# An antibody Fv against a MarR-family regulator

The surface this antibody covers is mostly helical and has two parts: a largely polar patch under the first light-chain loop, and a helix where aromatic and aliphatic side chains lie among charged ones. The target is a MarR-family DNA-binding transcriptional regulator from Negativicutes.

Target sequence: MEKTDTVVHQLYQTTRIITKEINRLLEQYELHSSEWTVIASIKEKGVVSQIVLAEHLNIEPSAISKSLISLEKKGLIQREEGLDKREKRVSLTEKAMGLYPTWEHIVKQHRNQLLQGVSAEKLDDLFLTLKTIFFNAQNITKS

Starting Fv: VH: EVKLLESGGGLVKPGGSLKLSCTASGISLSSQLLSWVRQIPEKRLEWVASIVNPTIIQYPDSVAGRFTISRDNVRNILYLQMSSLRSEDTALYYCARLDYLDYWGQGTLVTVSS VL: DIVMTQAAFSNPVTLGTSASISCRSTKSSFLFSPWNLIYWYLQKPGQSPQLLIYQNSNRASGVPNRFSSSGSGTDFTLRISRVEAEDVGVYYCAQEEQFQFTFGGGTKLEIK

This is the structural model for those sequences.
Amino acid sequence: MEKTDTVVHQLYQTTRIITKEINRLLEQYELHSSEWTVIASIKEKGVVSQIVLAEHLNIEPSAISKSLISLEKKGLIQREEGLDKREKRVSLTEKAMGLYPTWEHIVKQHRNQLLQGVSAEKLDDLFLTLKTIFFNAQNITKS
Amino acid sequence: EVKLLESGGGLVKPGGSLKLSCTASGISLSSQLLSWVRQIPEKRLEWVASIVNPTIIQYPDSVAGRFTISRDNVRNILYLQMSSLRSEDTALYYCARLDYLDYWGQGTLVTVSS
Amino acid sequence: DIVMTQAAFSNPVTLGTSASISCRSTKSSFLFSPWNLIYWYLQKPGQSPQLLIYQNSNRASGVPNRFSSSGSGTDFTLRISRVEAEDVGVYYCAQEEQFQFTFGGGTKLEIK
């Protein structure tokens, strides 16, 4: 088995198991990991458009639209009125802002557990390696 | 100890060419992400080239098409080939490790003047 | 395109007091963005730039804990508690996206 095949396979497997556990941990709040990712991005950006979220998160426009519909039904996001009504902009509701510290704590604790035994130097190397792979993946799409 | 040393700077006329070198010791360039950054003396820093690998090479619009970054992994040297030089290219040129730009050389001065 | 804005001078500070240096970017630094992160550098007189802060808030090796960074989105601040004479120099913020760095114009820290 080639090292390149092994590394890419391991990356997919690692991502899947992380996602599975986050889904389990957030289940009691009826929150999916994909919805958490959208909430976190809105929290960080404030008022943000659906287009910006899709680009930022590297997900299909239809997938982001489904997440926003689900979050709106849960009362976790709201449509932001603005100067340009052609731009669909969203923000977190007071309900979401109130629950956010609880969700963030759960996700941060899981992340701390995942990274046990990984030195700061190894994390820096891993980050740069993933950044290189990400850039290559984008350039393949653009060529 | 990692040490980066730039050389090849000097006086050149507008429209001319110059090749800068950056020799490295204490580190193998074959596994490194590398860049060139320039500074007009006591003024703003400007990134001018990055090389991650043969397929990831980046330049800002201000130098694209005129500058070429490359490296010789056997000799452990990073290069910056500059052509069609302009007076605004006058600067102190640093090589740096692209990893957060955490290691910098001392710089080599390029002066473009008639 | 990213533009990083800094004031050219800080207010002069007395040794032992705190200083703050502000930086504003036209593009937000986000956790889930395609890897655009904030960095701080110090250039002491006659020296090459040295890294102080990487990836928004991580202190580089050997940098005293009196240096810290805060802020999010587009507004960032480098704070220096108990300023020392050796802190004199020009402080640059930078934003990196996909191996392309954009530097602020630099802020000169002056001692009264």
């Amino acid at each position: 088995m080639e090292k390149t095949d092994t590394v890419v396979h391991q990356l997919y497997q690692t991502t899947r198991i992380i996602t599975k556990e986050i889904n389990r941990l957030l289940e009691q709040y009826e929150l999916h990991s994909s919805e958490w990712t959208v909430i976190a991005s809105i929290k960080e950006k404030g008022v943000v458009s659906q287009i910006v979220l899709a680009e930022h998160l590297n997900i299909e426009p239809s997938a982001i639209s489904k997440s926003l519909i689900s979050l709106e039904k849960k009362g976790l996001i709201q449509r932001e009125e603005g100067l340009d009504k052609r731009e669909k902009r969203v923000s977190l509701t007071e309900k979401a802002m109130g629950l956010y510290p609880t969700w963030e704590h759960i996700v941060k604790q899981h992340r701390n557990q995942l990274l046990q035994g990984v030195s700061a130097e190894k994390l820096d190397d891993l980050f740069l390696t993933l950044k290189t792979i990400f850039f290559n993946a984008q350039n393949i799409t653009k060529s | 100890e990692v040490k980066l040393l730039e050389s090849g700077g000097g006086l050149v006329k507008p429209g001319g060419s110059l090749k800068l070198s950056c020799t490295a010791s204490g580190i193998s360039l074959s596994s490194q992400l590398l860049s060139w950054v320039r500074q007009i003396p006591e003024k703003r820093l400007e990134w001018v080239a990055s090389i991650v690998n043969p397929t990831i090479i980046q330049y800002p619009d201000s130098v694209a098409g005129r500058f070429t970054i490359s490296r010789d992994n056997v000799r452990n040297i990073l290069y910056l080939q500059m052509s069609s030089l302009r007076s605004e290219d006058t600067a102190l040129y640093y090589c740096a490790r692209l990893d957060y730009l955490d290691y910098w050389g001392q710089g080599t001065l390029v002066t473009v003047s008639s | 395109d990213i533009v990083m804005t800094q004031a050219a001078f800080s207010n002069p500070v007395t040794l032992g007091t705190s200083a703050s240096i502000s930086c504003r970017s036209t593009k937000s630094s986000f956790l889930f963005s395609p890897w655009n992160l904030i960095y701080w550098y110090l250039q002491k007189p006659g020296q090459s730039p040295q890294l102080l802060i990487y990836q928004n808030s991580n202190r580089a090796s050997g940098v005293p804990n009196r240096f810290s960074s805060s802020g999010s989105g587009t507004d960032f601040t480098l704070r220096i508690s108990r300023v020392e004479a050796e802190d004199v120099g020009v402080y640059y913020c930078a934003q990196e996206e996909q191996f392309q760095f954009t530097f602020g114009g630099g802020t000169k820290l002056e001692i009264k």

All structures here are computed, so read every effect on binding as a prediction rather than a measurement. Binder residues are marked HC (heavy chain) or LC (light chain), and unmarked residues are the target's. Numbering is sequential along each chain.

At the outset, LC F30 and LC F32 cover the patch around A40, E44 and H56. Along the helix, LC Y54 hydrogen-bonds to D124, LC E96 forms a salt bridge with K131, and LC F99 lies against K131 and F135.

## 1. LC Q98Y/F99A

This pair is predicted to reduce binding sharply relative to the starting design, our current lead. LC Q98 had hydrogen-bonded to Q138 and, with LC F99, covered F135. The variant has no reliable placement, perhaps because alanine cannot fill the space the ring leaves.

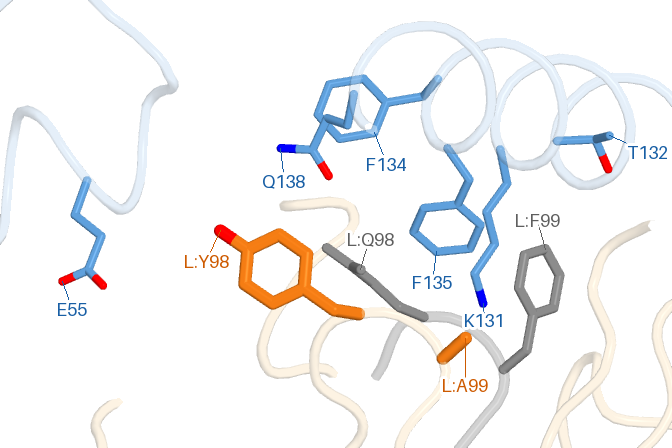
LC Q98Y/F99A near K131, F135 and Q138, with old side chains gray, new ones orange and target residues blue. In every panel, a dashed line is a polar contact in that particular model; the description keeps to bonds found in a majority of the models.

## 2. LC F30W/F32T

The binder bearing LC F30W/F32T performs like the current lead in the model. The tryptophan extends to S41 and V52, while the threonine trades packing against A40 and L57 for hydrogen bonds to E44 and H56. Gains and losses may cancel, and neither mutation is kept.

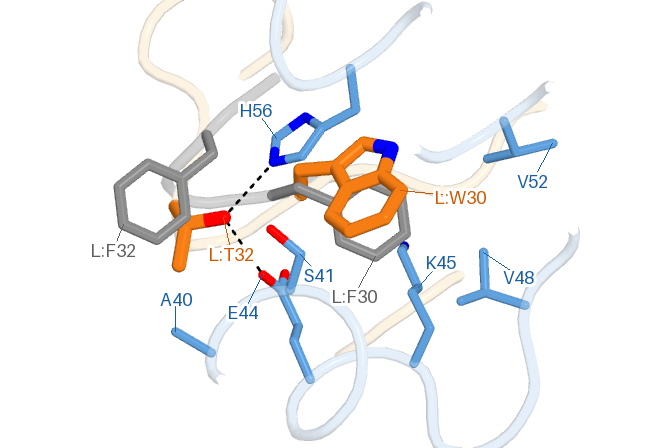
LC F30W/F32T beside A40, S41, E44, V52 and H56.

## 3. HC Y100P and LC F99H

These mutations seem to hurt predicted binding badly. HC Y100 had rested on D124, and LC F99 on K131 and F135; now no dependable pose emerges. Proline removes one ring and histidine makes the other more polar, so either could be responsible.

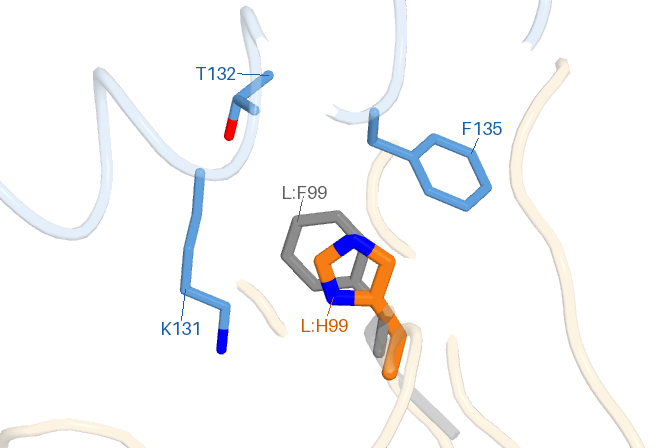
LC F99H with K131, T132 and F135.

## 4. LC F30A/L31V/F32V/E96Y

Modelled with the target, this variant is a far weaker binder, with no settled position. It removes both rings over the H56 patch and the acid that paired with K131, plausibly weakening both parts of the interface.

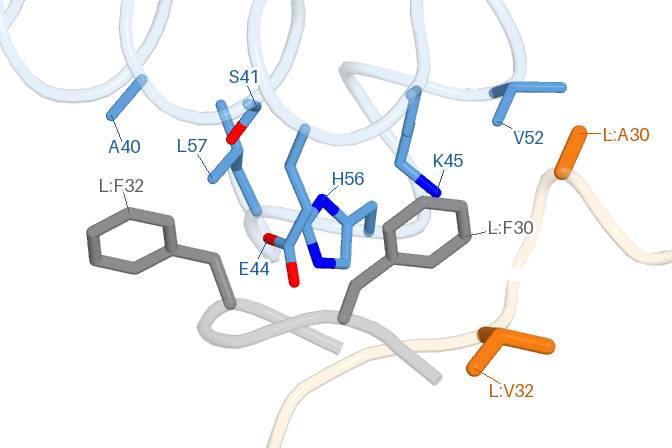
LC F30A/F32V laid onto the earlier pose, near A40, E44, H56 and L57.

## 5. HC V52S/I56M and LC Q98L/F99E

With these mutations, the computed grip loosens greatly. HC I56, LC Q98 and LC F99 had surrounded F135, and their replacements cannot be placed with confidence. A glutamate probably suits that aromatic surface poorly, even with K131 nearby.

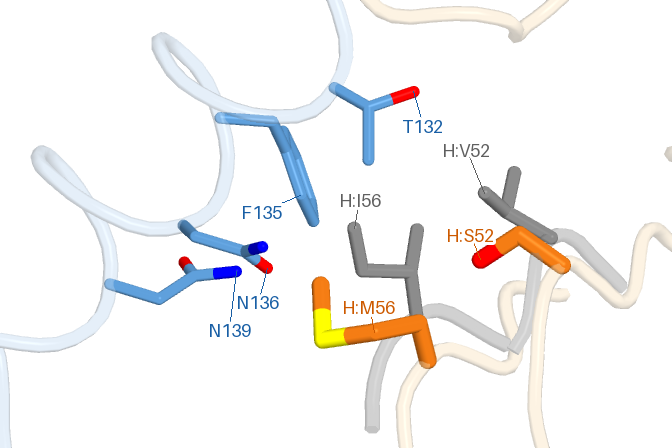
HC V52S/I56M laid onto the earlier pose, beside T132, F135 and N136.

## 6. LC S29R/F32H/Q98H/F99E

The predicted effect of this set is a large drop in binding. It alters the packing at A40 and L57 along with that at F135, again putting a charge in place of LC F99. Without a trustworthy pose, we cannot say which contacts give way.

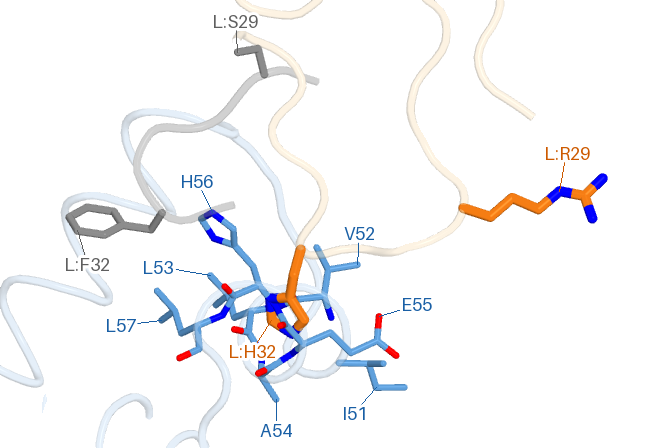
LC S29R/F32H superposed on the earlier pose, near V52, E55, H56 and L57.

## 7. LC S29F/F30Y/L31F/Y54F

This variant is predicted to underperform the current lead. Phenylalanine at LC 54 lacks the hydroxyl suited to bonding with D124, and the added rings may crowd the loop near E44. Both ideas are tentative, as the pose is uncertain.

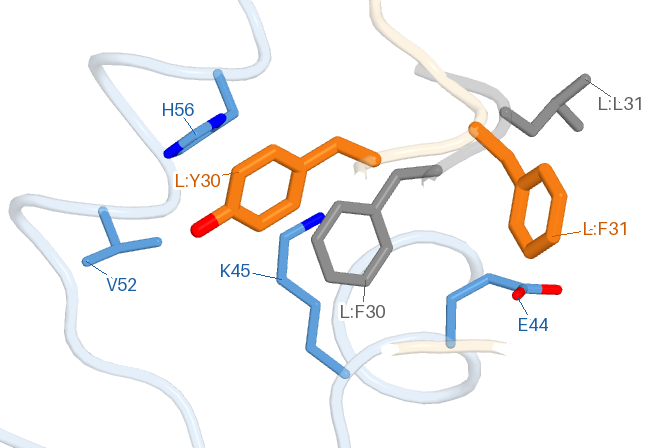
LC F30Y/L31F with E44, K45, V52 and H56.

## 8. LC L31H/F99L

This pair appears very damaging to modelled binding, leaving no convincing pose. LC L31 had bonded to E44 through its backbone, which histidine could in principle also do. Suspicion therefore leans toward LC 99, where leucine stays hydrophobic but offers F135 no flat ring.

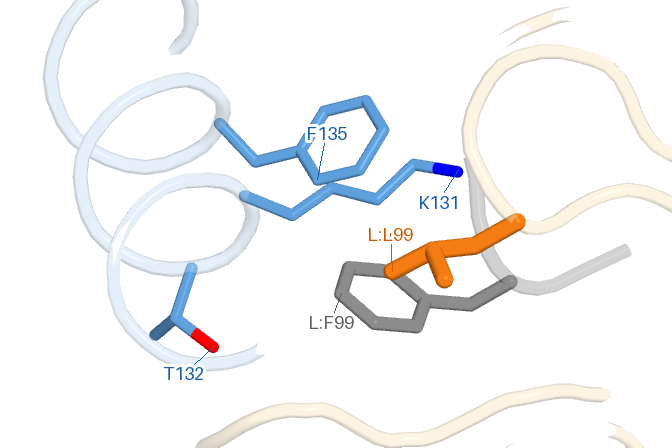
LC F99L beside K131, T132 and F135.

## 9. LC S33T/Y54E

In the modelled complex, this variant is a stronger binder, and it becomes the current lead. LC T33 only grazes H56 and L57, while LC E54 gives up the hydrogen bond to D124 and sets acid beside acid. Those contacts do not explain the gain, though new packing elsewhere might: LC L31 meets E44, and LC F99 reaches L128.

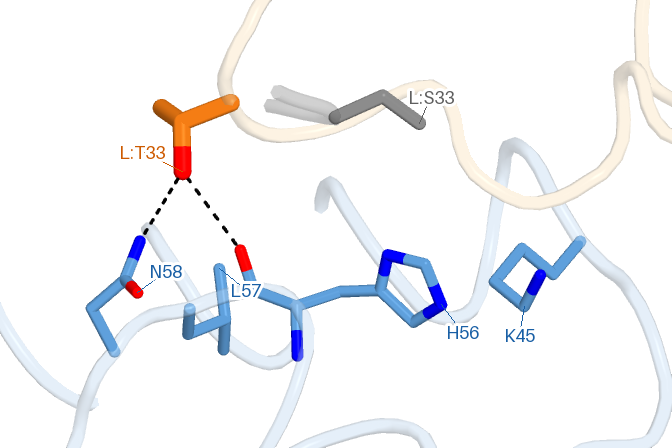
LC S33T near H56, L57 and N58.

## 10. HC Q32K and LC F30W/T33S/Q100R

These mutations tighten the predicted grip, and all are carried forward, returning LC 33 to serine. In the previous lead, LC F30 lay against H56 alone. Tryptophan spreads across S41, K45, V48, V52 and L53 as well, and hydrogen-bonds to H56. HC K32 and LC S33 make only glancing contact and LC R100 nothing persistent, so the broad indole is the likeliest contributor. It is not isolated, however, and brought no net gain alongside LC F32T.

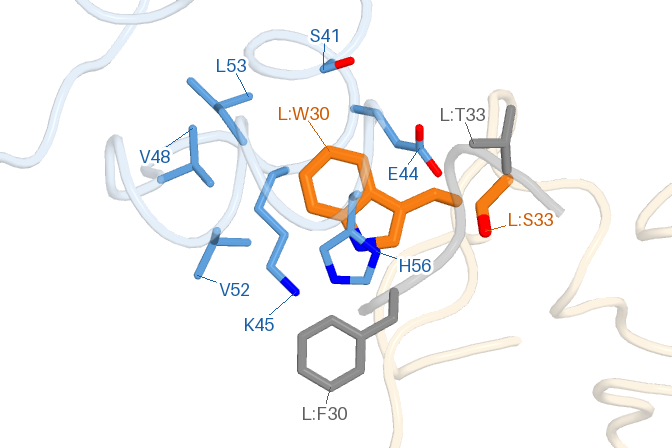
LC F30W/T33S near S41, K45, V48, V52 and H56, with the old binder laid onto the new pose.

## 11. LC S29V/E54Y

This pair improves computed binding and gives the new current lead. The restored tyrosine lies against D124 and hydrogen-bonds to it, where glutamate had no lasting contact. LC S29 had only brushed E44, whereas LC V29 makes a backbone hydrogen bond to K45. HC Y100 also settles onto D125 and L128, bonding to D125. Meanwhile D124 loses both a salt bridge with HC R97 and an unfavorable approach by HC D99.

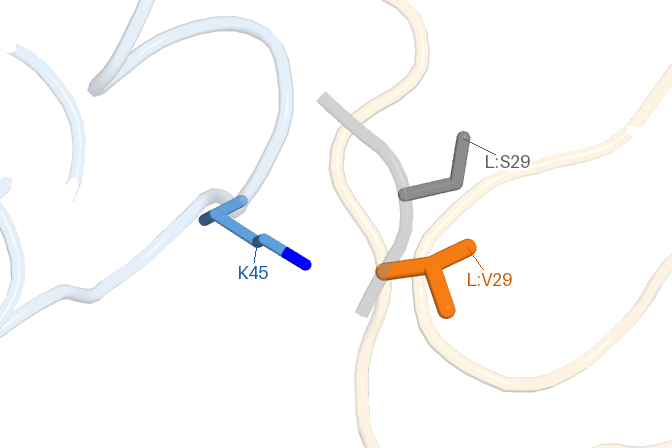
LC S29V beside K45.

## 12. HC L33Q and LC V29P/W30M/L31K

The binder carrying these mutations falls short of the current lead in the prediction. The backbone bonds from LC 29 to K45 and LC 31 to E44 disappear, perhaps because proline reshapes the loop, and methionine retains only K45 from the tryptophan's footprint. HC Q33 gains packing against L128, but HC Y100 leaves D125 and L128.

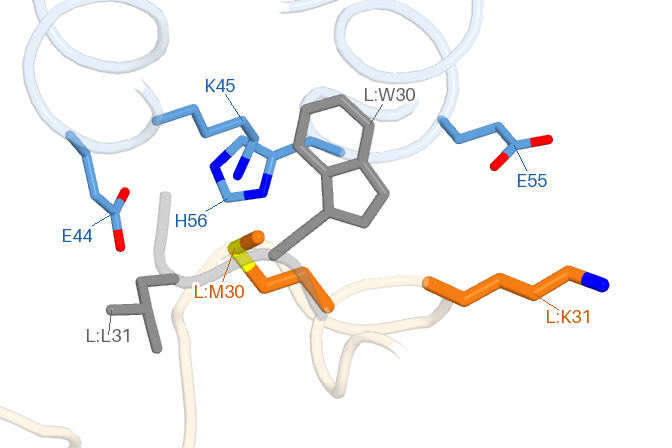
LC W30M/L31K near E44, K45, E55 and H56, with the old binder laid onto the new pose.

## 13. HC D99V and LC F99T

Together these seem to cost a great deal of predicted binding, and the Fv finds no clear seat. HC D99 had only skimmed L128, whereas LC F99 lay against L128, K131 and F135. A small, polar threonine is unlikely to span that surface.

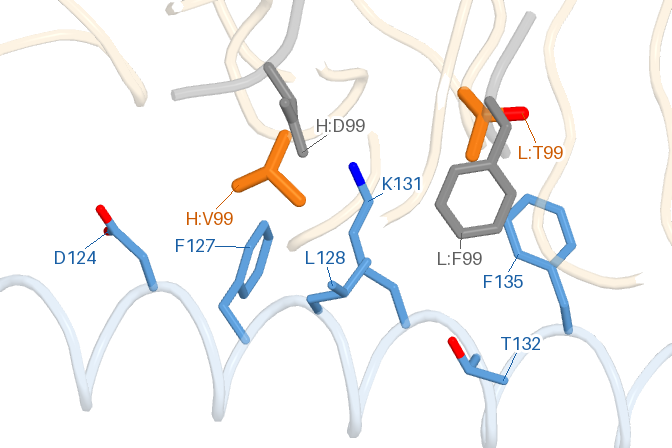
HC D99V and LC F99T with D124, L128, K131 and F135.

## 14. HC I56V/D99A and LC V29T/Q55H

This variant models as a weaker binder than the current lead. The light-chain replacements preserve the K45 bond and F127 packing, but the shorter HC V56 loses T132, HC A99 has no stable contact, and HC Y100 leaves D125 and L128. The cost may thus lie in the heavy chain, despite gains that include a salt bridge from HC K32 to D125.

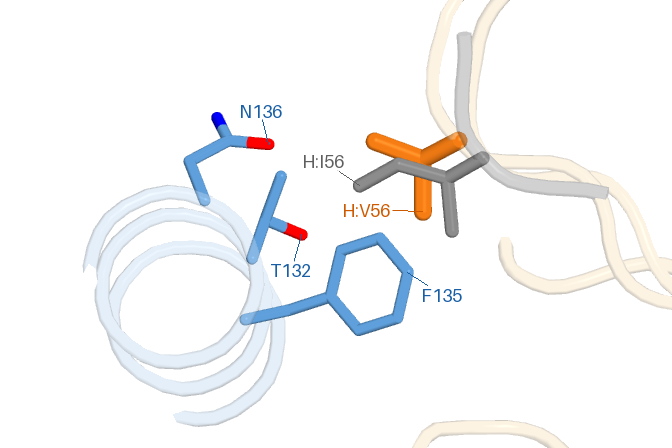
HC I56V beside T132, F135 and N136.

## 15. HC V52I and LC L31F/L37R/Y39F

Altered this way, the Fv is expected to hold on far more loosely. LC F31 keeps the backbone bond to E44, but LC F32 loses its own, and HC I56 slips off T132. LC R37 still lies against F127 and K131, as leucine did, but brings a positive charge close to the lysine. That repulsion is one plausible cause.

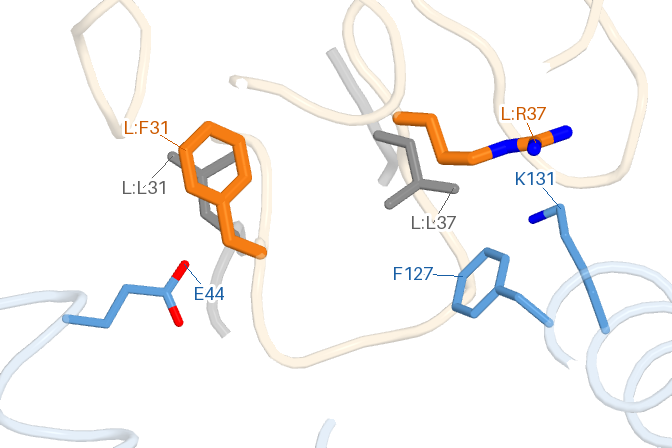
LC L31F/L37R with E44, F127 and K131.

## 16. LC Y54W/F99Y

These aromatic swaps greatly reduce predicted binding. LC W54 lets go of D124, and HC Y100 again leaves D125 and L128. LC Y99 gains hydrogen bonds to the backbone of K131 and T132 but loses L128. Extra hydrogen bonds need not repay lost packing, although the two mutations cannot be separated here.

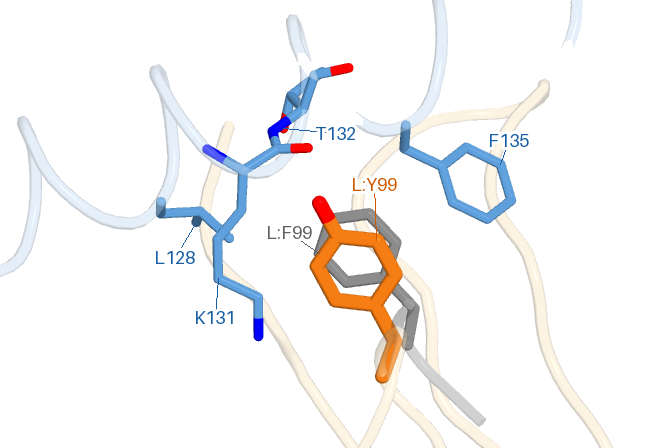
LC F99Y among L128, K131, T132 and F135.

## What the target wants

The best design is variant 11, predicted to bind far better than the start, with a confidently modelled interface. Its net mutations are HC Q32K and LC S29V/F30W/Q100R.

Final Fv: VH: EVKLLESGGGLVKPGGSLKLSCTASGISLSSKLLSWVRQIPEKRLEWVASIVNPTIIQYPDSVAGRFTISRDNVRNILYLQMSSLRSEDTALYYCARLDYLDYWGQGTLVTVSS VL: DIVMTQAAFSNPVTLGTSASISCRSTKSVWLFSPWNLIYWYLQKPGQSPQLLIYQNSNRASGVPNRFSSSGSGTDFTLRISRVEAEDVGVYYCAQEEQFRFTFGGGTKLEIK

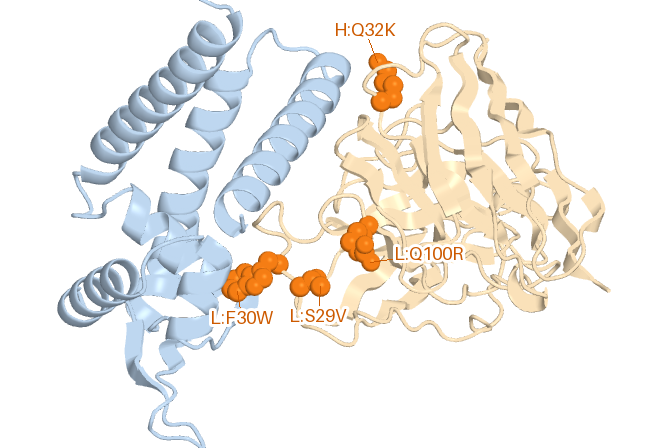
The final complex, with the target pale blue, the binder pale orange, and HC Q32K and LC S29V/F30W/Q100R as orange spheres.

On the polar patch, the predictions favor a broad aromatic at LC 30 reaching V48, V52 and H56, with LC F32 over A40. They also favor a loop whose backbone can bond to E44 and K45, with valine at LC 29 in the best design.

Along the helix, they favor phenylalanine at LC 99 against L128, K131 and F135. Every variant replacing it fares far worse, though none changes it alone. HC I56 and LC Q98 complete the packing around F135, while uncharged LC L37 and acidic LC E96 suit K131. Tyrosines at LC 54 and HC 100 supply hydrogen bonds to D124 and D125, although variant 9 shows that the former can be lost in an improved design.

The predictions argue against stripping the rings from LC 30 and LC 32, introducing proline into the contact loops, placing a positive charge beside K131, or making LC 99 smaller or more polar.